# Nanobody mutations against a NO VEIN C-terminal domain-containing protein

The target was the Protein NO VEIN C-terminal domain-containing protein from Betaproteobacteria bacterium TMED156.

Target sequence: MARNETKLWRKFKEKTPNIIWTRIENSASFGTPDLLGYNKNNTFFTVEMKVIKRYFKFSPHQKSFHIRHPKNSFILAETLAPCSVKLYEGSQILSLVSCTVVPEPLACDFNNISLYLDSL

Starting nanobody, numbered sequentially along the chain: QVQLVESGGGLVQAGDSLRLSCAASGRTSRILLMAWFRQAPGKEREFVAAISLIDGSTYYADSVRGRFTISKDNAKNTVNLRMNSLKSEDTAIYYCAASRRLYPWGRLSESKLDYWGQGTQVTVSS

Here is the predicted structure of the unmutated complex.
């Protein structure tokens, strides 16, 4: 978990040069996303990182967080499927854990994800 | 919540030029790209051209590259399609489309677009 997400984080940071990132390492607030971002439009947002082999898995606290914060909360997923990195809106979290239909991402590949987050 | 209105279609001769416009209204703040698709009689809707409203980058179908130009009006969420050197095979209903999502250009298909206009007819007589 930590090693694969560390590799994802390193690449993500490299590919998002216009965002000031803060890693959130607060154990007192369960379900808090991994990253706080701040872009050049002065917009704060959060990003939960997930490296997926088969199915999305989120803790109950992570689900609660994203349901309660439907705007400016995002999920960055790395998968084996084509367009291996995808950005989802946090409000899609219940759809992402479904086995039936995976929702469309907001953006895919790092360049488009960077453009998306810069435009917030 | 977003409405797209095409204009500028009509009947022209082969070799002529025509300019289509598409105006977006409603909740347009998160429209990130706009595109043109077309559908000839008896055929499936096909991609023509697209433009990013964020960075202005463009992408064209091979069949129109060098003849068609897509452009945007930054202040108005309006895009134009300048069609030069028109051919009879360009005859189609032209649809404006828009998305709140970003994909690599090679993965942009009609299923990726969130909003569609009603279309404007372009007829190119030989």
């Amino acid at each position: 978990m930590a090693r694969n997400e560390t590799k994802l984080w390193r690449k993500f940071k490299e590919k998002t040069p216009n965002i000031i990132w803060t890693r959130i390492e607060n154990s007192a607030s369960f379900g808090t996303p991994d990253l706080l971002g701040y872009n050049k439009n002065n917009t704060f947002f959060t990003v939960e990182m997930k490296v997926i082999k088969r199915y999305f898995k989120f803790s109950p606290h992570q689900k609660s967080f994203h349901i309660r914060h439907p705007k400016n909360s995002f999920i960055l997923a790395e998968t084996l499927a084509p367009c291996s990195v995808k950005l989802y809106e946090g409000s899609q979290i219940l759809s992402l854990v479904s086995c039936t239909v995976v929702p469309e991402p907001l953006a895919c590949d790092f360049n488009n994800i960077s453009l998306y987050l810069d435009s917030l | 919540q977003v409405q797209l209105v095409e204009s500028g279609g009509g009947l022209v001769q082969a070799g002529d030029s025509l300019r289509l416009s598409c105006a977006a209204s409603g909740r347009t703040s998160r429209i990130l790209l706009m595109a043109w698709f077309r559908q000839a009689p008896g055929k499936e809707r096909e991609f023509v051209a697209a433009i990013s409203l964020i960075d202005g980058s463009t992408y064209y179908a091979d069949s129109v590259r060098g003849r068609f130009t897509i452009s945007k009006d930054n202040a108005k969420n309006t895009v134009n399609l300048r069609m030069n050197s028109l051919k009879s095979e360009d005859t189609a209903i032209y649809y404006c489309a828009a998305s709140r999502r970003l994909y690599p250009w090679g993965r942009l298909s009609e299923s990726k677009l969130d909003y569609w206009g009603q279309g404007t007819q372009v007829t190119v007589s030989s």

All structures and effects here were computed, and none was confirmed by experiment.

## Trial 1: R30S and L32M

Engineered into the starting nanobody, these CDR1 mutations loosened predicted binding. R30 had hydrogen-bonded to helical target residue S119, including its backbone, whereas serine made no lasting contact. M32 lay against target Y116 just as leucine had. The lost hydrogen bonds were the likelier cause, though the mutations were not separated.

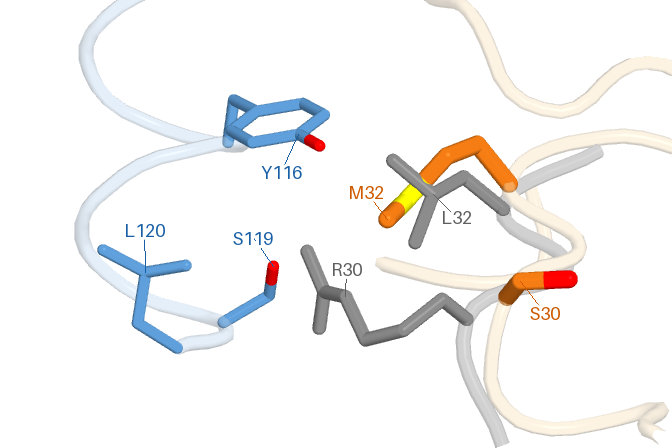
R30S and L32M near target Y116, S119 and L120, with old side chains gray, new ones orange and target residues blue. The close-ups each come from a single predicted structure, whose polar contacts are dashed; the discussion ignores those that don't recur across predictions.

## Trial 2: R101I and P104Q

R101I and P104Q, applied to CDR3, yielded a far looser predicted binder, with no reliable placement on the target. R101 had hydrogen-bonded to the backbone of target E104 and P105, which an isoleucine side chain cannot do. Binder P104 had rested against target C108 and D109. Either loss could have been responsible.

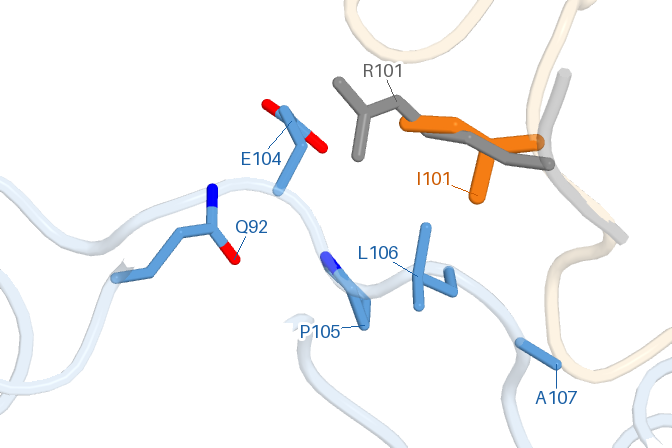
R101I beside target E104, P105 and L106.

## Trial 3: R100N and P104W

This CDR3 pair likely disfavored complex formation strongly, and the docking became uncertain. R100 had only grazed target L106 and Y116. Tryptophan at binder position 104 added bulk beside target C108 and removed proline's backbone constraint, but its share of the damage was unclear.

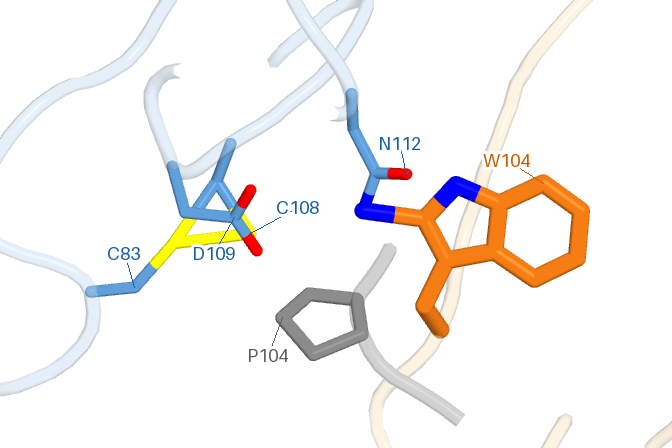
P104W beside target C108, D109 and N112.

## Trial 4: R100M

Introduced alone, R100M sharply loosened predicted binding and left no dependable model of the complex. Arginine's marginal contact with target L106 and Y116 did not explain this. Since both replacements tried were uncharged, its charge or its role in shaping CDR3 may have mattered.

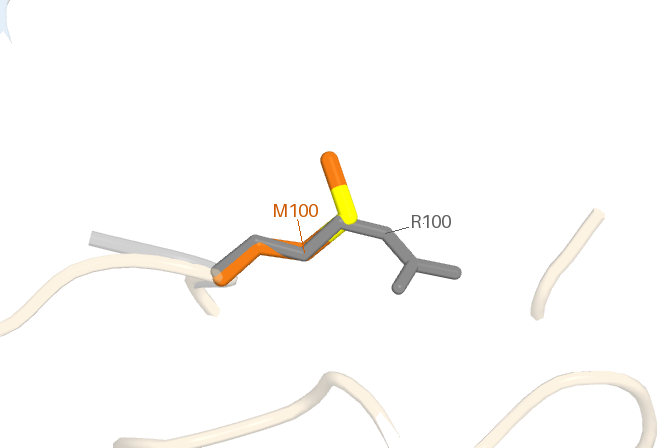
R100M, with the variant laid onto the parent's pose and no target residue close enough to draw.

## Trial 5: L33I and S99T

L33I in CDR1 and S99T in CDR3 yielded a tighter predicted binder, which became the parent. Neither position held a contact with the target before or after, and a backbone hydrogen bond between binder Y103 and target N112 disappeared, so contacts did not explain the gain. Both new residues are beta-branched and may have steadied the loops.

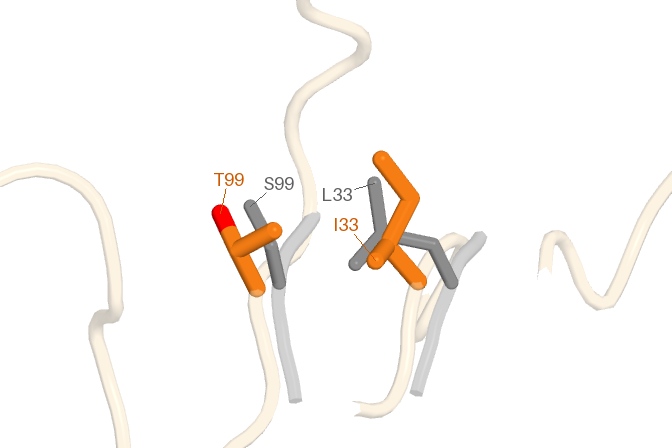
L33I and S99T, with no target residue close enough to draw.

## Trial 6: I54L and L102M

Together, these mutations likely favored complex formation, and both were carried forward. In CDR2, L54 kept isoleucine's contacts with target L115 and S119, while neighboring D55 came against L115.

In CDR3, M102 retained the backbone-to-backbone hydrogen bonds with target strand residues L106 and C108. It still touched target A107 and N112 but gave up L115 and Y116. Flexible methionine may have fitted more easily between strand and helix, though this trial could not divide the credit.

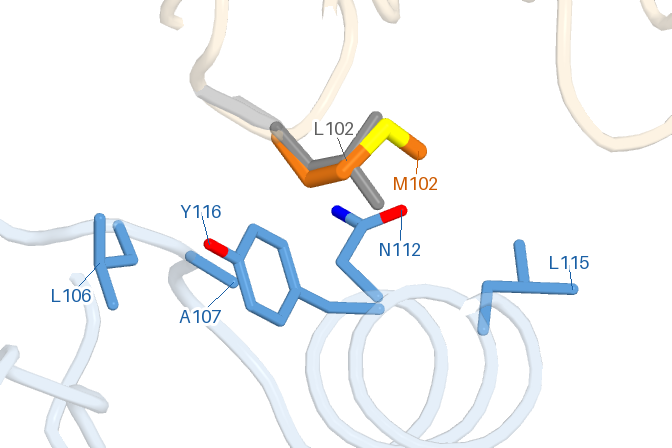
L102M among target L106, A107, N112, L115 and Y116.

## Trial 7: R30K

Engineered into the parent, R30K loosened predicted binding. Lysine kept the positive charge but, like serine earlier, lost the hydrogen bonds to target S119. The site appeared to need the reach and multiple donors of arginine's guanidinium group.

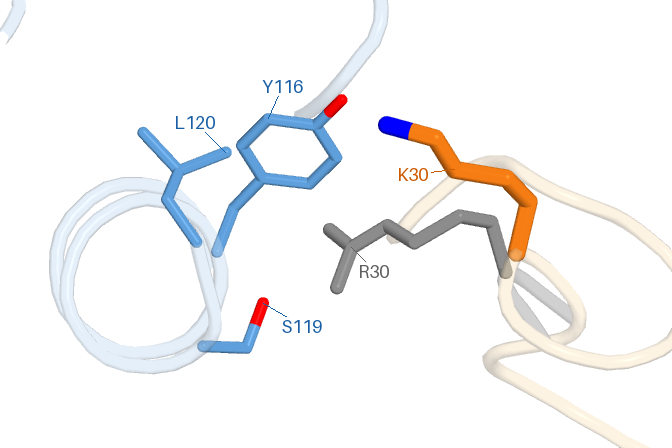
R30K near target Y116, S119 and L120.

## Trial 8: Y103V and P104R

These CDR3 mutations yielded a much looser predicted binder that could not be placed with confidence. Y103 had hydrogen-bonded to target E104, and valine has neither its length nor its hydroxyl. Binder P104 had sat against target C83 and C108. The two losses could not be weighed separately here.

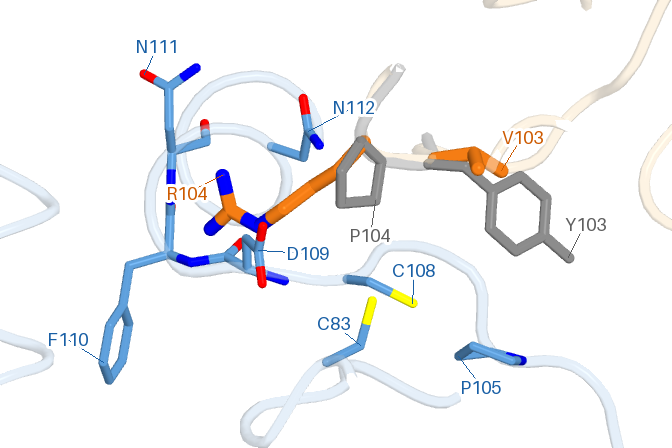
Y103V and P104R, laid onto the parent's pose, near target C83, P105, C108 and D109.

## Trial 9: G106D

G106D in CDR3 likely favored complex formation and joined the parent. Neither glycine nor aspartate engaged the target directly. However, binder R107 gained a salt bridge with target D109, while it and binder P104 lost contact with target C83. Replacing a flexible glycine may have settled the loop in a shape that aimed R107 at the carboxylate.

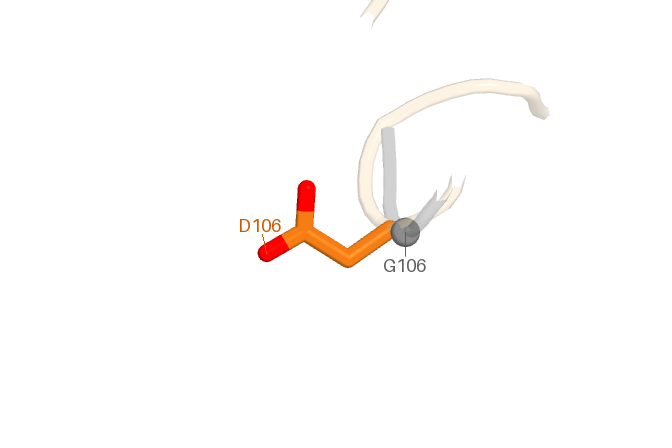
G106D, with no target residue close enough to draw.

## Trial 10: S52N and M102L

Built into the parent, S52N and M102L roughly preserved predicted binding, and the parent was retained. In CDR2, N52 brushed target N112 and L115, where serine had made no regular contact. L102 kept the strand hydrogen bonds and added contact with target Y116. The extra contact brought no net benefit.

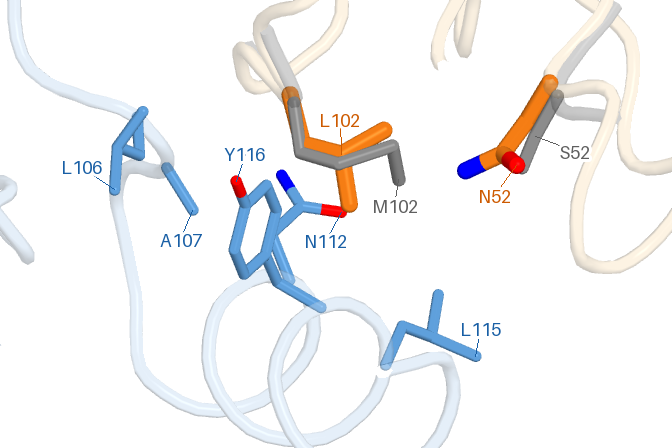
S52N and M102L near target L106, A107, N112, L115 and Y116.

## Trial 11: M102L and S111E

This CDR3 pair yielded a looser predicted binder. L102 reached target L115 and Y116 in addition to methionine's partners, and binder position 111 stayed off the interface as either residue. Nothing lost at the interface accounted for the drop.

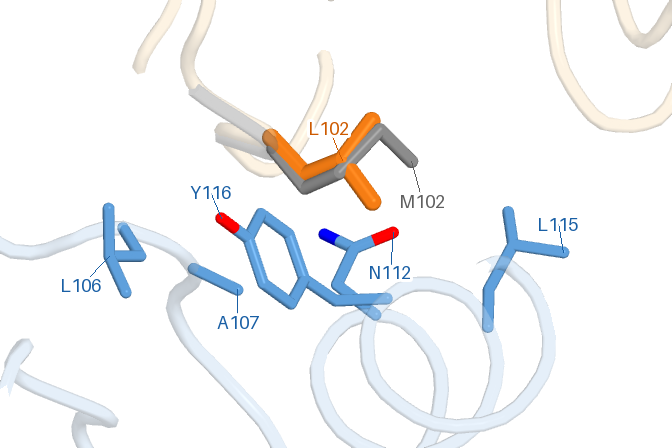
M102L among target L106, A107, N112, L115 and Y116.

## Trial 12: M102L

On its own, M102L likely disfavored complex formation. Leucine again kept the backbone bonds to target L106 and C108 and added contact with L115 and Y116. This isolated a preference for methionine in this parent, perhaps because an unbranched chain fitted with less strain. Touching more target residues did not mean a better fit.

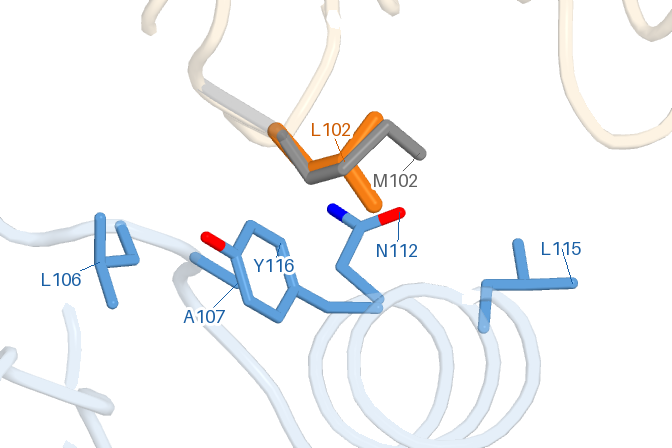
M102L between target strand residues L106 and A107 and helix residues N112, L115 and Y116.

## Trial 13: P104R

Engineered into the parent, P104R greatly loosened predicted binding, leaving the nanobody's position unresolved. Proline had rested against target C108. Every variant with glutamine, tryptophan or arginine here fared similarly, and this one showed that replacing proline was enough. Its compact, rigid ring probably shaped the turn beside the strand pairing.

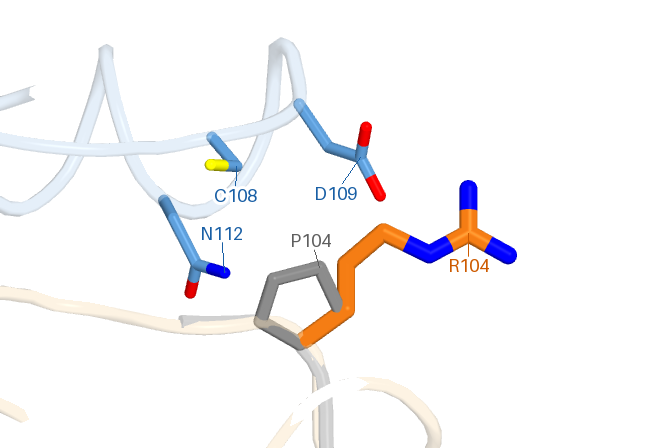
P104R, laid onto the parent's pose, near target C108, D109 and N112.

## Trial 14: S52N

S52N, applied alone, yielded a looser predicted binder. Asparagine again made only glancing contact with target N112 and L115, possibly bringing a polar amide near the helix without a hydrogen-bond partner. S52N and M102L were each unfavorable alone yet about neutral together, so their effects did not simply add.

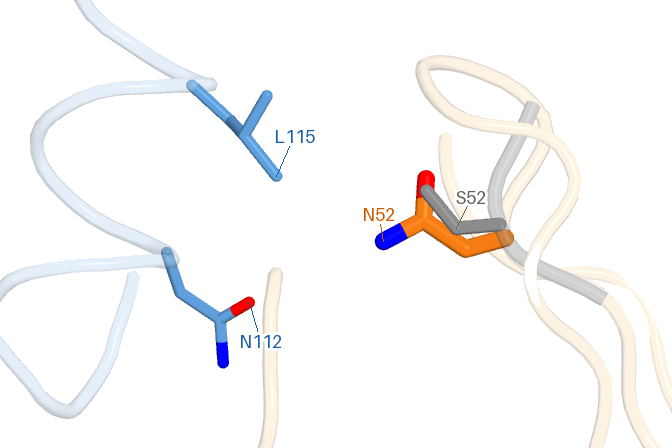
S52N near target N112 and L115.

## Trial 15: M102L and S109T

These CDR3 mutations likely disfavored complex formation. L102 again added target L115 and Y116, while binder position 109 remained out of contact. Binder R107 lost its salt bridge with target D109 and lay against target P82 instead. That may have hurt, but M102L alone was already unfavorable.

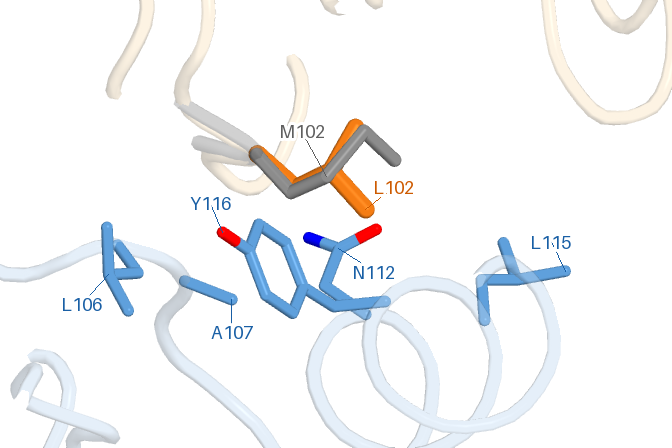
M102L near target A107, N112, L115 and Y116.

## Trial 16: S29D and M102L

Introduced into the parent, S29D and M102L loosened predicted binding. Position 29 in CDR1 had no persistent target contact as either residue, and L102 again reached target L115 and Y116. Binder P104 gained contact with target C83 and D109, but R107 again traded its salt bridge for target P82. Any cost of S29D could not be separated from that of M102L.

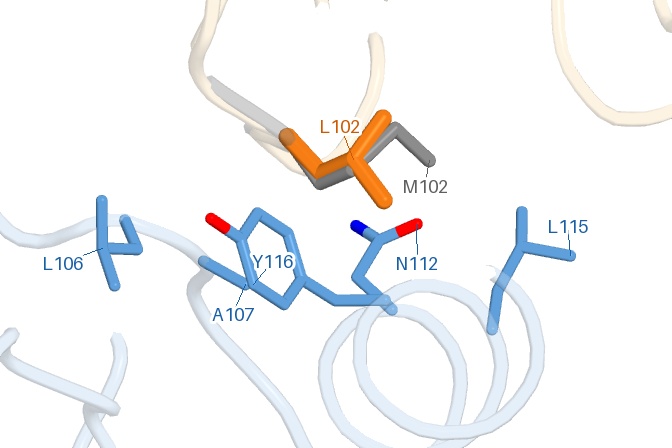
M102L beside target L106, N112, L115 and Y116.

## The resulting design

The best design came from trial 9 and carried L33I, I54L, S99T, L102M and G106D. Its predicted binding was far better than the starting nanobody's, and its interface was modelled with confidence.

Final sequence: QVQLVESGGGLVQAGDSLRLSCAASGRTSRILIMAWFRQAPGKEREFVAAISLLDGSTYYADSVRGRFTISKDNAKNTVNLRMNSLKSEDTAIYYCAATRRMYPWDRLSESKLDYWGQGTQVTVSS

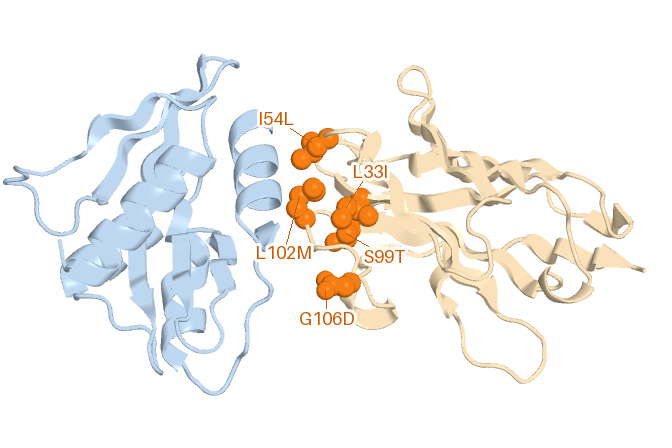
The whole final complex, with the target pale blue, the binder pale orange and side chains that differ from the start as orange spheres.

## What this target wants from a binder

The predictions favored a CDR3 that paired backbone to backbone with target L106 and C108 through position 102, where methionine was preferred to leucine. Polar side chains surrounded that pairing: binder R101 hydrogen-bonded to the backbone of target E104 and P105, binder Y103 hydrogen-bonded to E104, and binder K112 and R107 formed salt bridges with target E104 and D109, respectively.

Along the target's helix, the favored design used R30 to hydrogen-bond with target S119, hydrophobic L32 against Y116, and L54 and D55 against L115. Away from direct contact, the predictions favored aspartate at binder position 106 and the I33/T99 pair, possibly for loop shape.

The changes to avoid, by these predictions, were replacing binder P104 or R100, which cost heavily in every variant tried, and swapping R30 even for lysine. Binder R101 and Y103 looked worth keeping, although each was changed only alongside P104. Adding contact through N52 or L102 brought no predicted gain.